# Editing a minibinder against a DUF4304 protein

The target is a DUF4304 domain-containing protein from Flavobacteriaceae, possibly just one domain of it: MNDQVIFNLEVNKLLKNKFKAENWSGVSPVFYKNDTSNLVKCIEIRKSVKQDNFYCYLSLYSNFKNSNAPKKLMDSNKQIFLVTLTPNKVTDTSYYWPLKENKAFNENQIHLLWEAITNHGEAFFNRFNNFPEPFLHIRPTDFKHGNVKLFNTYEVYNQFNYMNFLKEIYISLNEIDMATSFSKLAIETYRKKIEKNKLMTEKKYKKIIKAYLNFLDMP

The starting binder is a helical protein of 69 residues: MEEEEEDEEFKRVVRVLEYLADDGSMTDEQVLNIIFMIQDNPKLLKRFYDAISTPKDPEEIRAFIEPFI

The binder's first two helices lie against a helical face of the target, which mixes hydrophobic side chains (Y190, L199, M200, Y205, I208) with lysines (K193, K204). The binder's fourth helix reaches target loop residues V49 and K50 and strand residues Y57 and L82. Target Y157 lies between these regions.

Every structure and binding effect described here is predicted by computation, not measured. All edits are to the binder, and each design is compared with the parent sequence, the best one so far.

## Design 1: L32V/P67A/F68Y

Binder L32, in helix 2, packs against target M200, Y205 and I208. In helix 4, P67 rests on target Y57 and L82, and F68 on Y157. What follows from shrinking the first two and adding a hydroxyl to the third?

Result: The modelled interaction gets weaker, and no reliable pose emerges. Lost hydrophobic surface may be responsible, but the three edits cannot be separated.

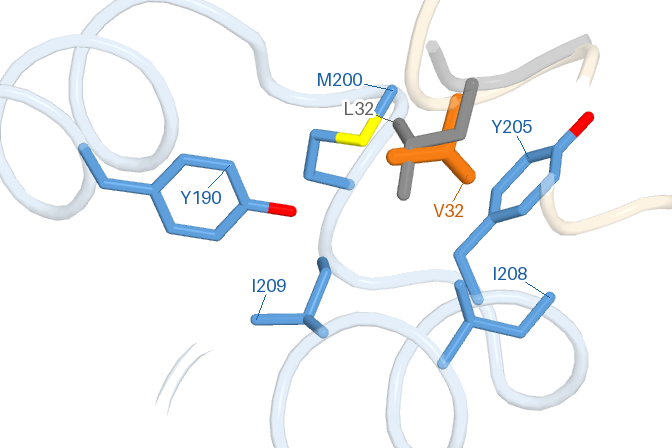
L32V near target M200, Y205 and I208, with the old side chain gray, the new one orange and target residues blue. Dashes in these pictures mark polar contacts in a single prediction; the text follows the consensus of the predictions, so the two can differ.

## Design 2: Q39Y

Binder Q39, in the loop after helix 2, hydrogen-bonds to target N197. Can tyrosine stand in for it?

Result: The calculation disfavors the edit and finds no convincing pose. A rigid ring probably cannot place its polar group where the flexible glutamine places its amide.

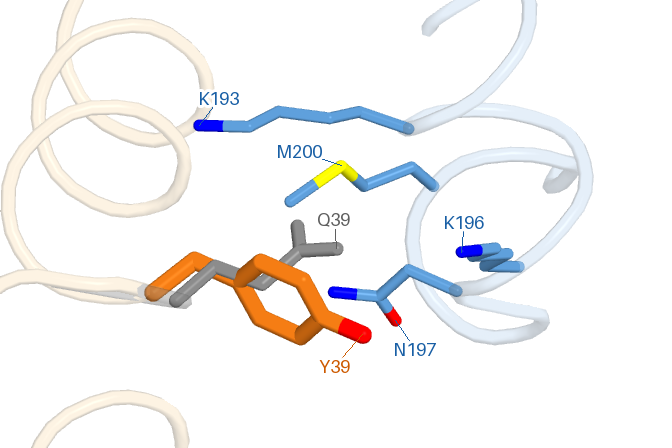
Q39Y beside target K193, K196 and N197.

## Design 3: F36G/F68I

Binder F36, in helix 2, nestles among target F160, Y190, K193 and M200, while F68 touches Y157. How does the binder fare without these two rings?

Result: The pair is computed to be unfavorable, and the binder's placement becomes uncertain. Glycine would empty a pocket and loosen the helix, though F68I may contribute too.

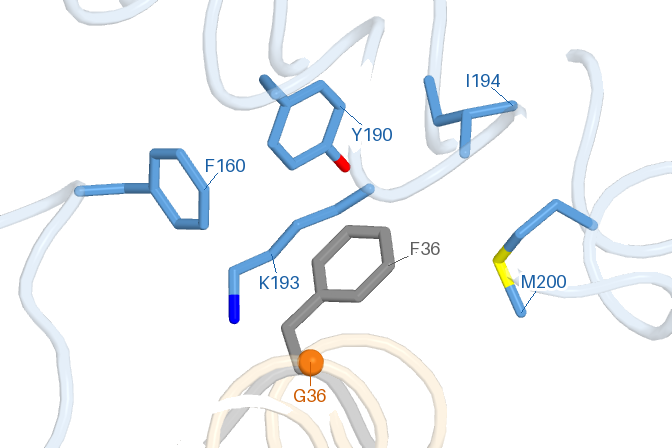
F36G laid onto the parent's pose, among target F160, Y190, K193 and M200.

## Design 4: E29L

Binder E29, in helix 2, hydrogen-bonds to target N77 and leans on I208. What does a purely hydrophobic side chain do here?

Result: The modelled interaction is essentially unchanged, so the parent stays. Leucine packs against target I208 and Y212, which may offset the lost hydrogen bond.

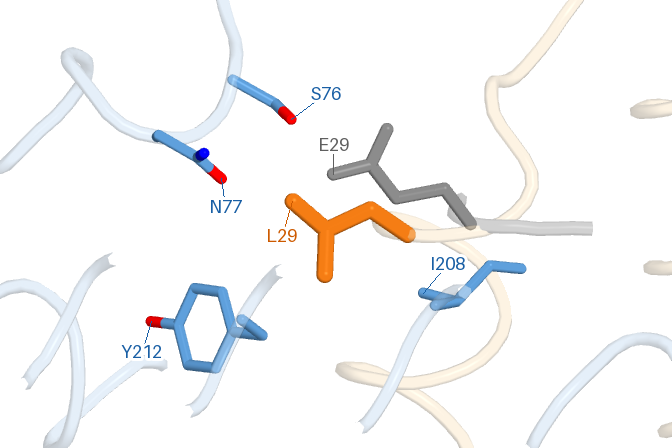
E29L with target N77, I208 and Y212.

## Design 5: F36Y

This edit keeps the binder ring that sits among target F160, Y190, K193 and M200, and adds a hydroxyl. Does one atom matter?

Result: The predicted interaction weakens, leaving no dependable pose. The pocket likely lacks either room or a hydrogen-bond partner for the hydroxyl, which is costly to bury unpaired.

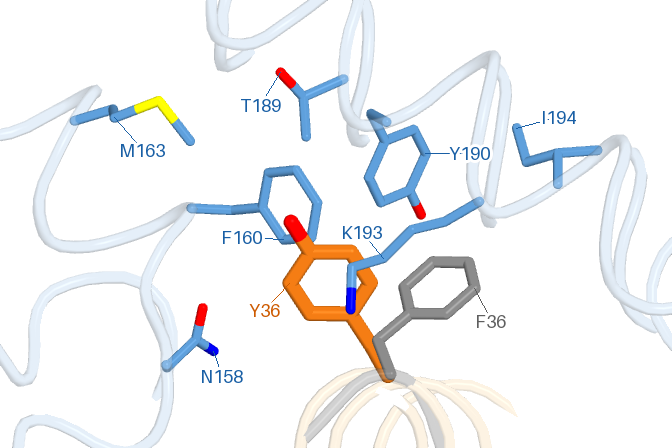
F36Y laid onto the parent's pose, near target F160, Y190 and K193.

## Design 6: A63G

Binder A63, in helix 4, only grazes target V49 and Y55. What happens without its methyl group?

Result: The calculation is about neutral, and the edit is set aside. Glycine just brushes target Y96, and the methyl apparently contributed little.

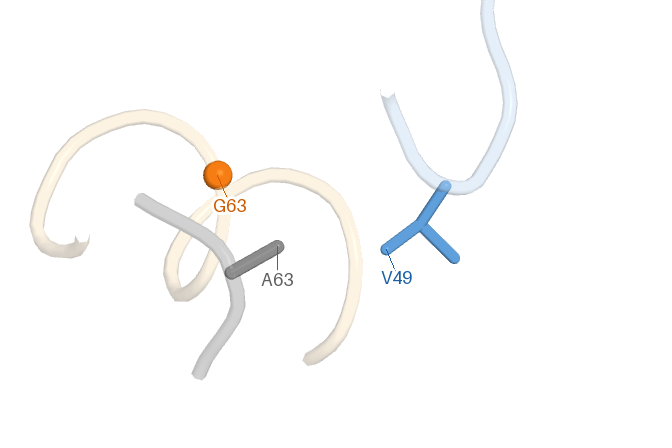
A63G next to target V49.

## Design 7: L32N/L44V

Binder L32 lies on target M200, Y205 and I208, and L44, in helix 3, touches Y157. How do a polar residue at 32 and a shorter one at 44 perform?

Result: They are disfavored by the calculation, with no trustworthy pose. An amide probably suits that oily patch poorly, although the effect of L44V is unresolved.

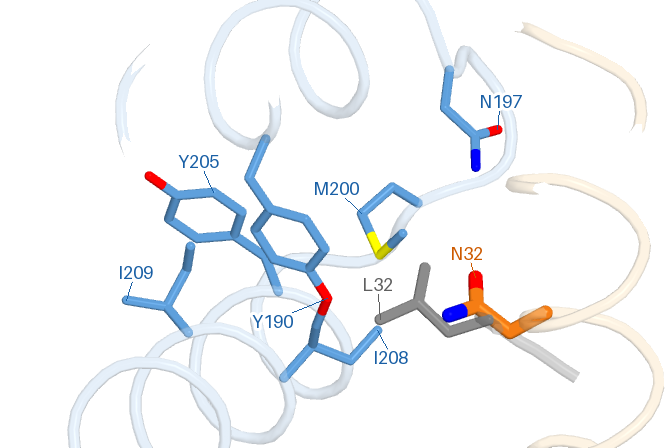
L32N facing target M200, Y205 and I208.

## Design 8: E29R/L32E/D40E

Binder E29 bonds to target N77, L32 covers the patch around Y205, and loop residue D40 forms a salt bridge with K193. What comes of reversing one charge, adding another and lengthening a third?

Result: The modelled interaction gets weaker and the pose is poorly defined. Burying glutamate at 32 is a plausible cause, but no edit is isolated.

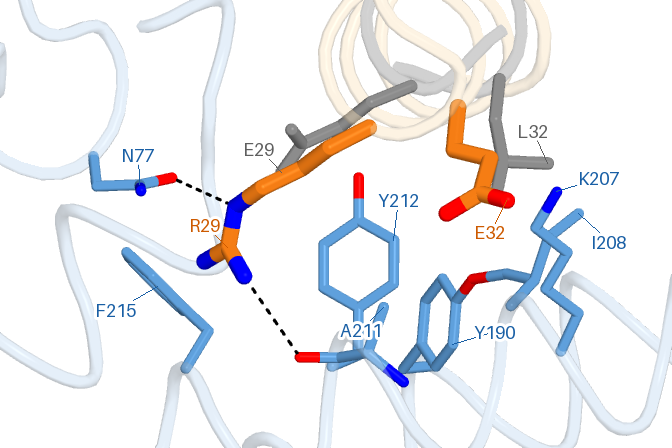
L32E and E29R near target N77, Y190, I208 and Y212.

## Design 9: A63Q

Binder A63 sits at the edge of contact with target V49 and Y55. What does a longer, polar side chain do in that space?

Result: The modelled interaction gets much stronger, and this becomes the parent sequence. Q63 hydrogen-bonds to the backbone of target K47 and V49 and to Y55, while packing on S48, V49 and Y55. Glutamine seems to bridge a gap that alanine and glycine leave open, with an amide that can both donate and accept hydrogen bonds.

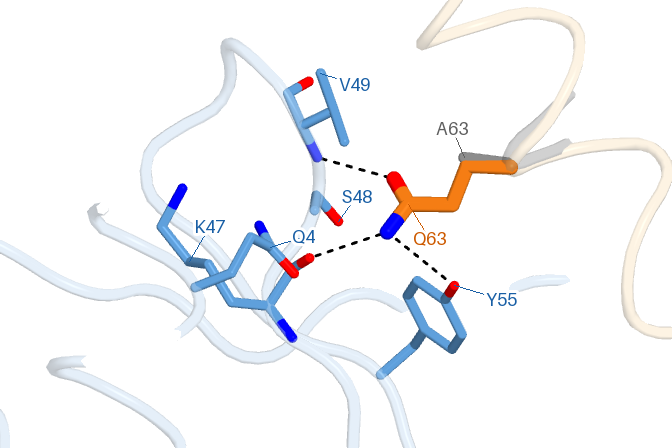
A63Q with target K47, S48, V49 and Y55.

## Design 10: P55T/F68Y

Binder P55, in a loop, has no lasting contact with the target, and F68 rests on target Y157. How do threonine and tyrosine compare?

Result: The pair is computed to be favorable, and both edits enter the parent. Y68 still packs on target Y157, and T55 stays clear. Binder Q63 and E66 gain hydrogen bonds to target S48 and Y55, while binder R47 loses those to S94 and Y157. Helix 4 may settle differently, but neither edit can be credited alone.

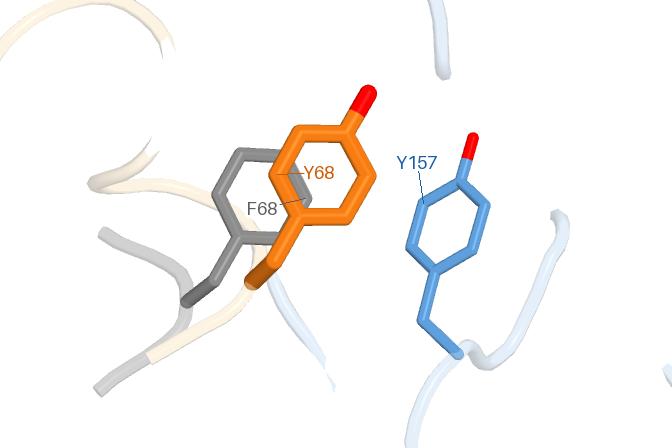
F68Y against target Y157.

## Design 11: A51M

Binder A51, in helix 3, makes no steady contact with the target. Does a larger residue there make a difference?

Result: The calculation disfavors it. Methionine also stays off the target, and binder E66 loses its packing on target Y55. The contacts give no clear explanation, so the effect may arise within the binder.

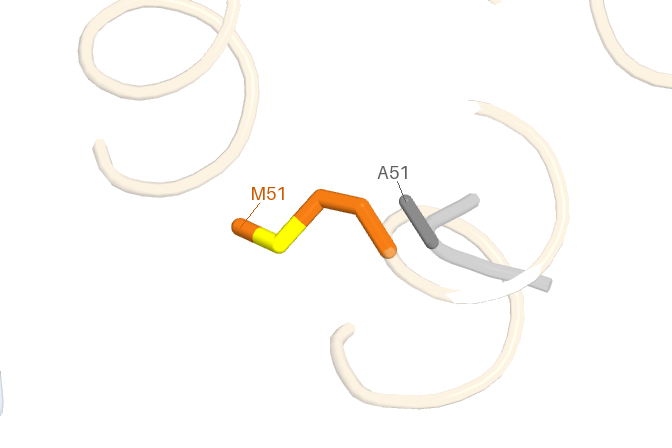
A51M, with no target residue close enough to draw.

## Design 12: T54R

Binder T54, also in helix 3, lies away from the interface. What does a long, positive side chain change?

Result: The predicted interaction holds about level, and the parent is kept. Arginine finds no steady partner on the target either.

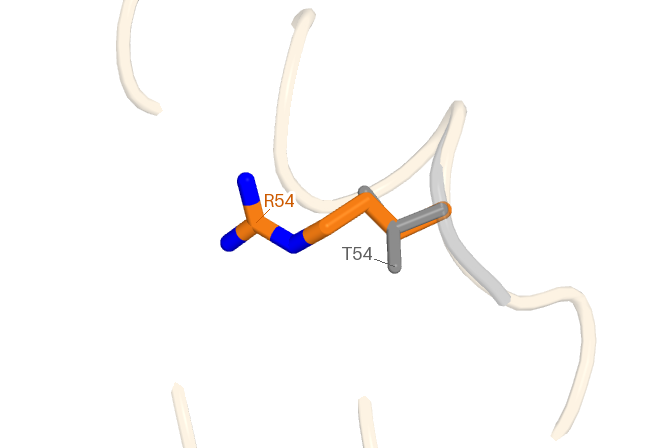
T54R, with no target residue near enough to show.

## Design 13: F10L/E60R/E66G

Binder F10, in helix 1, brushes target N197. In helix 4, E60 packs on target V49 and K50, and E66 bonds to Y55. What is the net effect of these three replacements?

Result: The modelled interaction weakens. L10 has no steady contact, R60 lies on target V49 and Q51, and G66 only skims L82. Arginine may be unwelcome near target K50, and glycine gives up the Y55 bond, so either could matter.

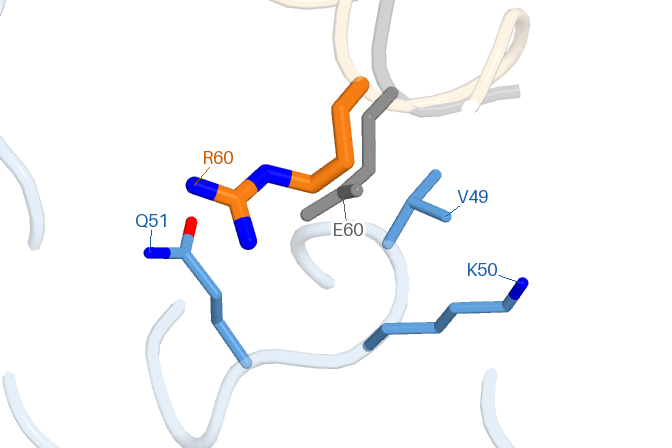
E60R beside target V49, K50 and Q51.

## Design 14: L32V/I35V/T54R

Binder L32 covers target M200, Y205 and I208, its helix 2 neighbor I35 touches M200, and T54 is off the interface. How do two valines and an arginine fare together?

Result: The calculation favors them, and all three join the parent. V32 keeps target Y205 and I208, and V35 keeps M200. Binder F10 and K11 now pack on target L199, and E18 on Y205, although salt bridges to target K204 and K193 disappear.

Smaller side chains may let helix 1 approach more closely. T54R was neutral alone, which points toward the valines without distinguishing them.

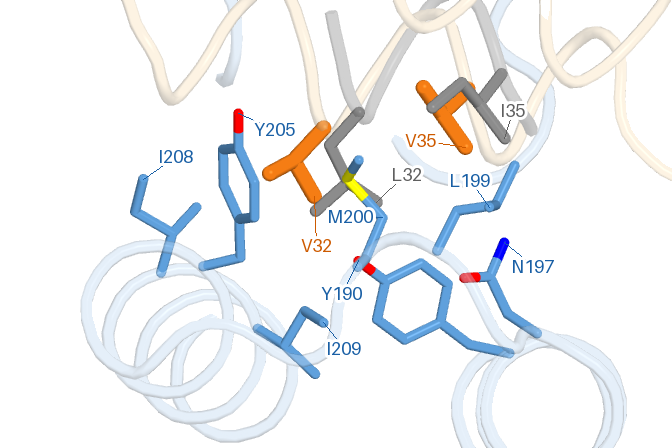
L32V and I35V near target L199, M200, Y205 and I208.

## Design 15: N33M

Binder N33, in helix 2, hydrogen-bonds to target N77. Can methionine take its place?

Result: The edit is computed to be unfavorable. M33 packs on target S76, the N77 bond is gone, and helix 1 loses some packing on target L199 and Y205. This polar spot seems to prefer a hydrogen-bonding partner.

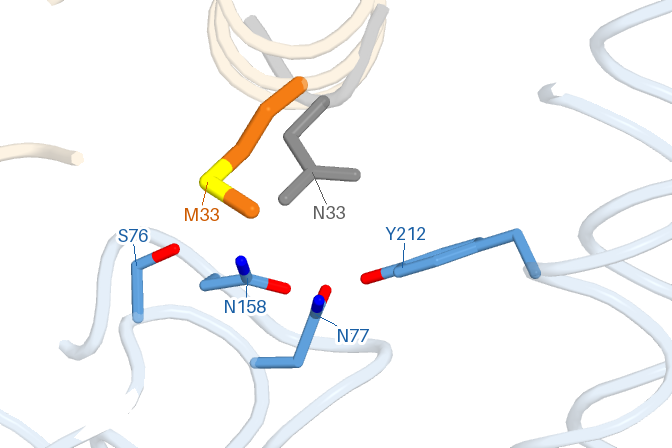
N33M with target S76 and N77.

## Design 16: N33A/Q39E/P67A

Binder N33 bonds to target N77, Q39 bonds to N197 and the backbone of K193, and P67 rests on Y57 and L82. What do two alanines and a glutamate do?

Result: The modelled interaction gets weaker. A33 merely brushes target N158, E39 only skims K193, K196 and N197, and A67 retains Y57 alone. Glutamate lacks glutamine's hydrogen-bond donor, which nearby lysines may not make up for. P67A also appeared in design 1, making it a suspect, though it is never tested alone.

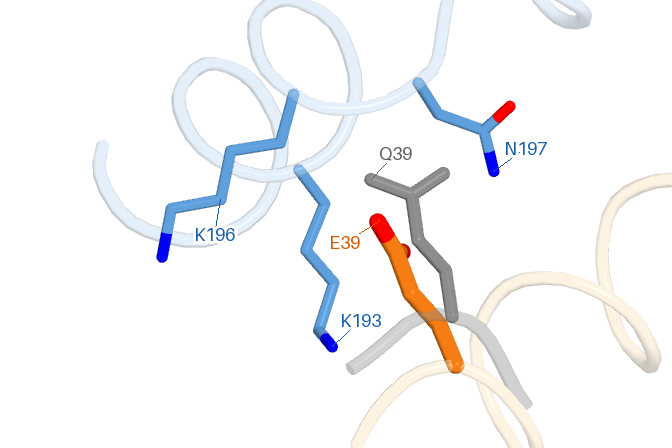
Q39E near target K193, K196 and N197.

## Design 17: E29Q/Q30S/V35F

In helix 2, binder E29 bonds to target N77 and packs on I208, close to the like charge of D75. Q30 has no steady contact, and V35 touches target M200. What follows from removing the charge, shortening 30 and enlarging 35?

Result: The predicted interaction gets much weaker. Q29 barely reaches its target neighbors, and S30 makes no steady contact. F35 spreads over target N197, L199 and M200, while binder D28 loses its salt bridge to target K204. The ring may wedge the partners apart, though the other edits could share the blame.

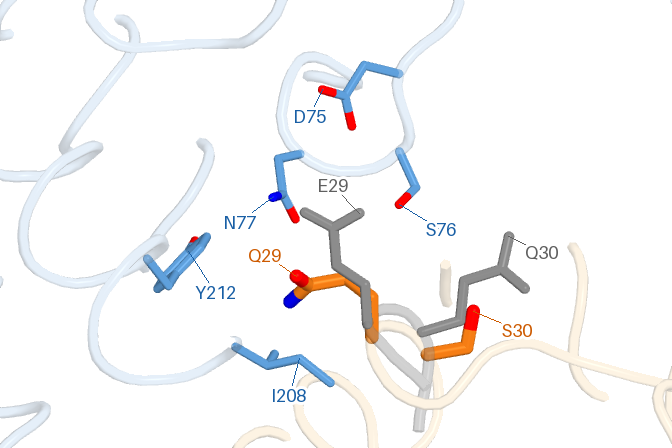
E29Q and Q30S near target D75, N77 and I208.

## Design 18: E66W

In the current parent, binder E66 only grazes target R46, Y57 and L82. What does tryptophan make of this spot?

Result: The calculation shows no real change, and the parent stands. W66 hydrogen-bonds to target E44 and packs on E44 and Y57, but these added contacts bring no evident gain.

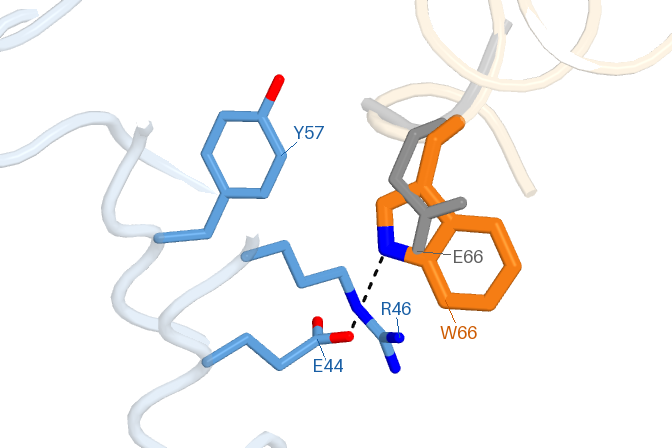
E66W with target E44, R46 and Y57.

## The final design

Design 14 is the best overall. It carries L32V/I35V/T54R/P55T/A63Q/F68Y, and its modelled interaction is much stronger than the starting binder's, with a confidently predicted interface.

Its sequence is: MEEEEEDEEFKRVVRVLEYLADDGSMTDEQVVNIVFMIQDNPKLLKRFYDAISRTKDPEEIRQFIEPYI

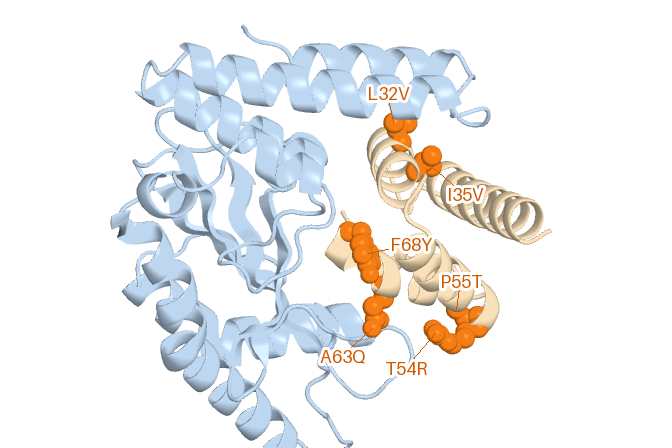
The final complex, with the target pale blue, the binder pale orange and side chains that differ from the start as orange spheres.

## What this target wants

On the target's helical face, the predictions favor phenylalanine at binder position 36, enclosed by target Y190, K193, I194 and M200. They favor compact hydrophobic residues at 32 and 35, with helix 1 resting on target L199. Amides suit the rim: N33 for target N77, and Q39 for target N197 and the K193 backbone.

On the other side, the largest predicted gain comes from glutamine at 63, which hydrogen-bonds to the target loop around S48 and V49. The favored designs also keep P67 on target Y57 and L82, and an aromatic residue at 68 on Y157. Positions 29, 54 and 66 each tolerate a very different side chain.

The calculations argue against tyrosine at 36 or 39 and methionine at 33 or 51. On the less certain evidence of combined edits, they also disfavor polar or charged residues at 32, a bulky ring at 35, glycine at 36 and alanine at 67.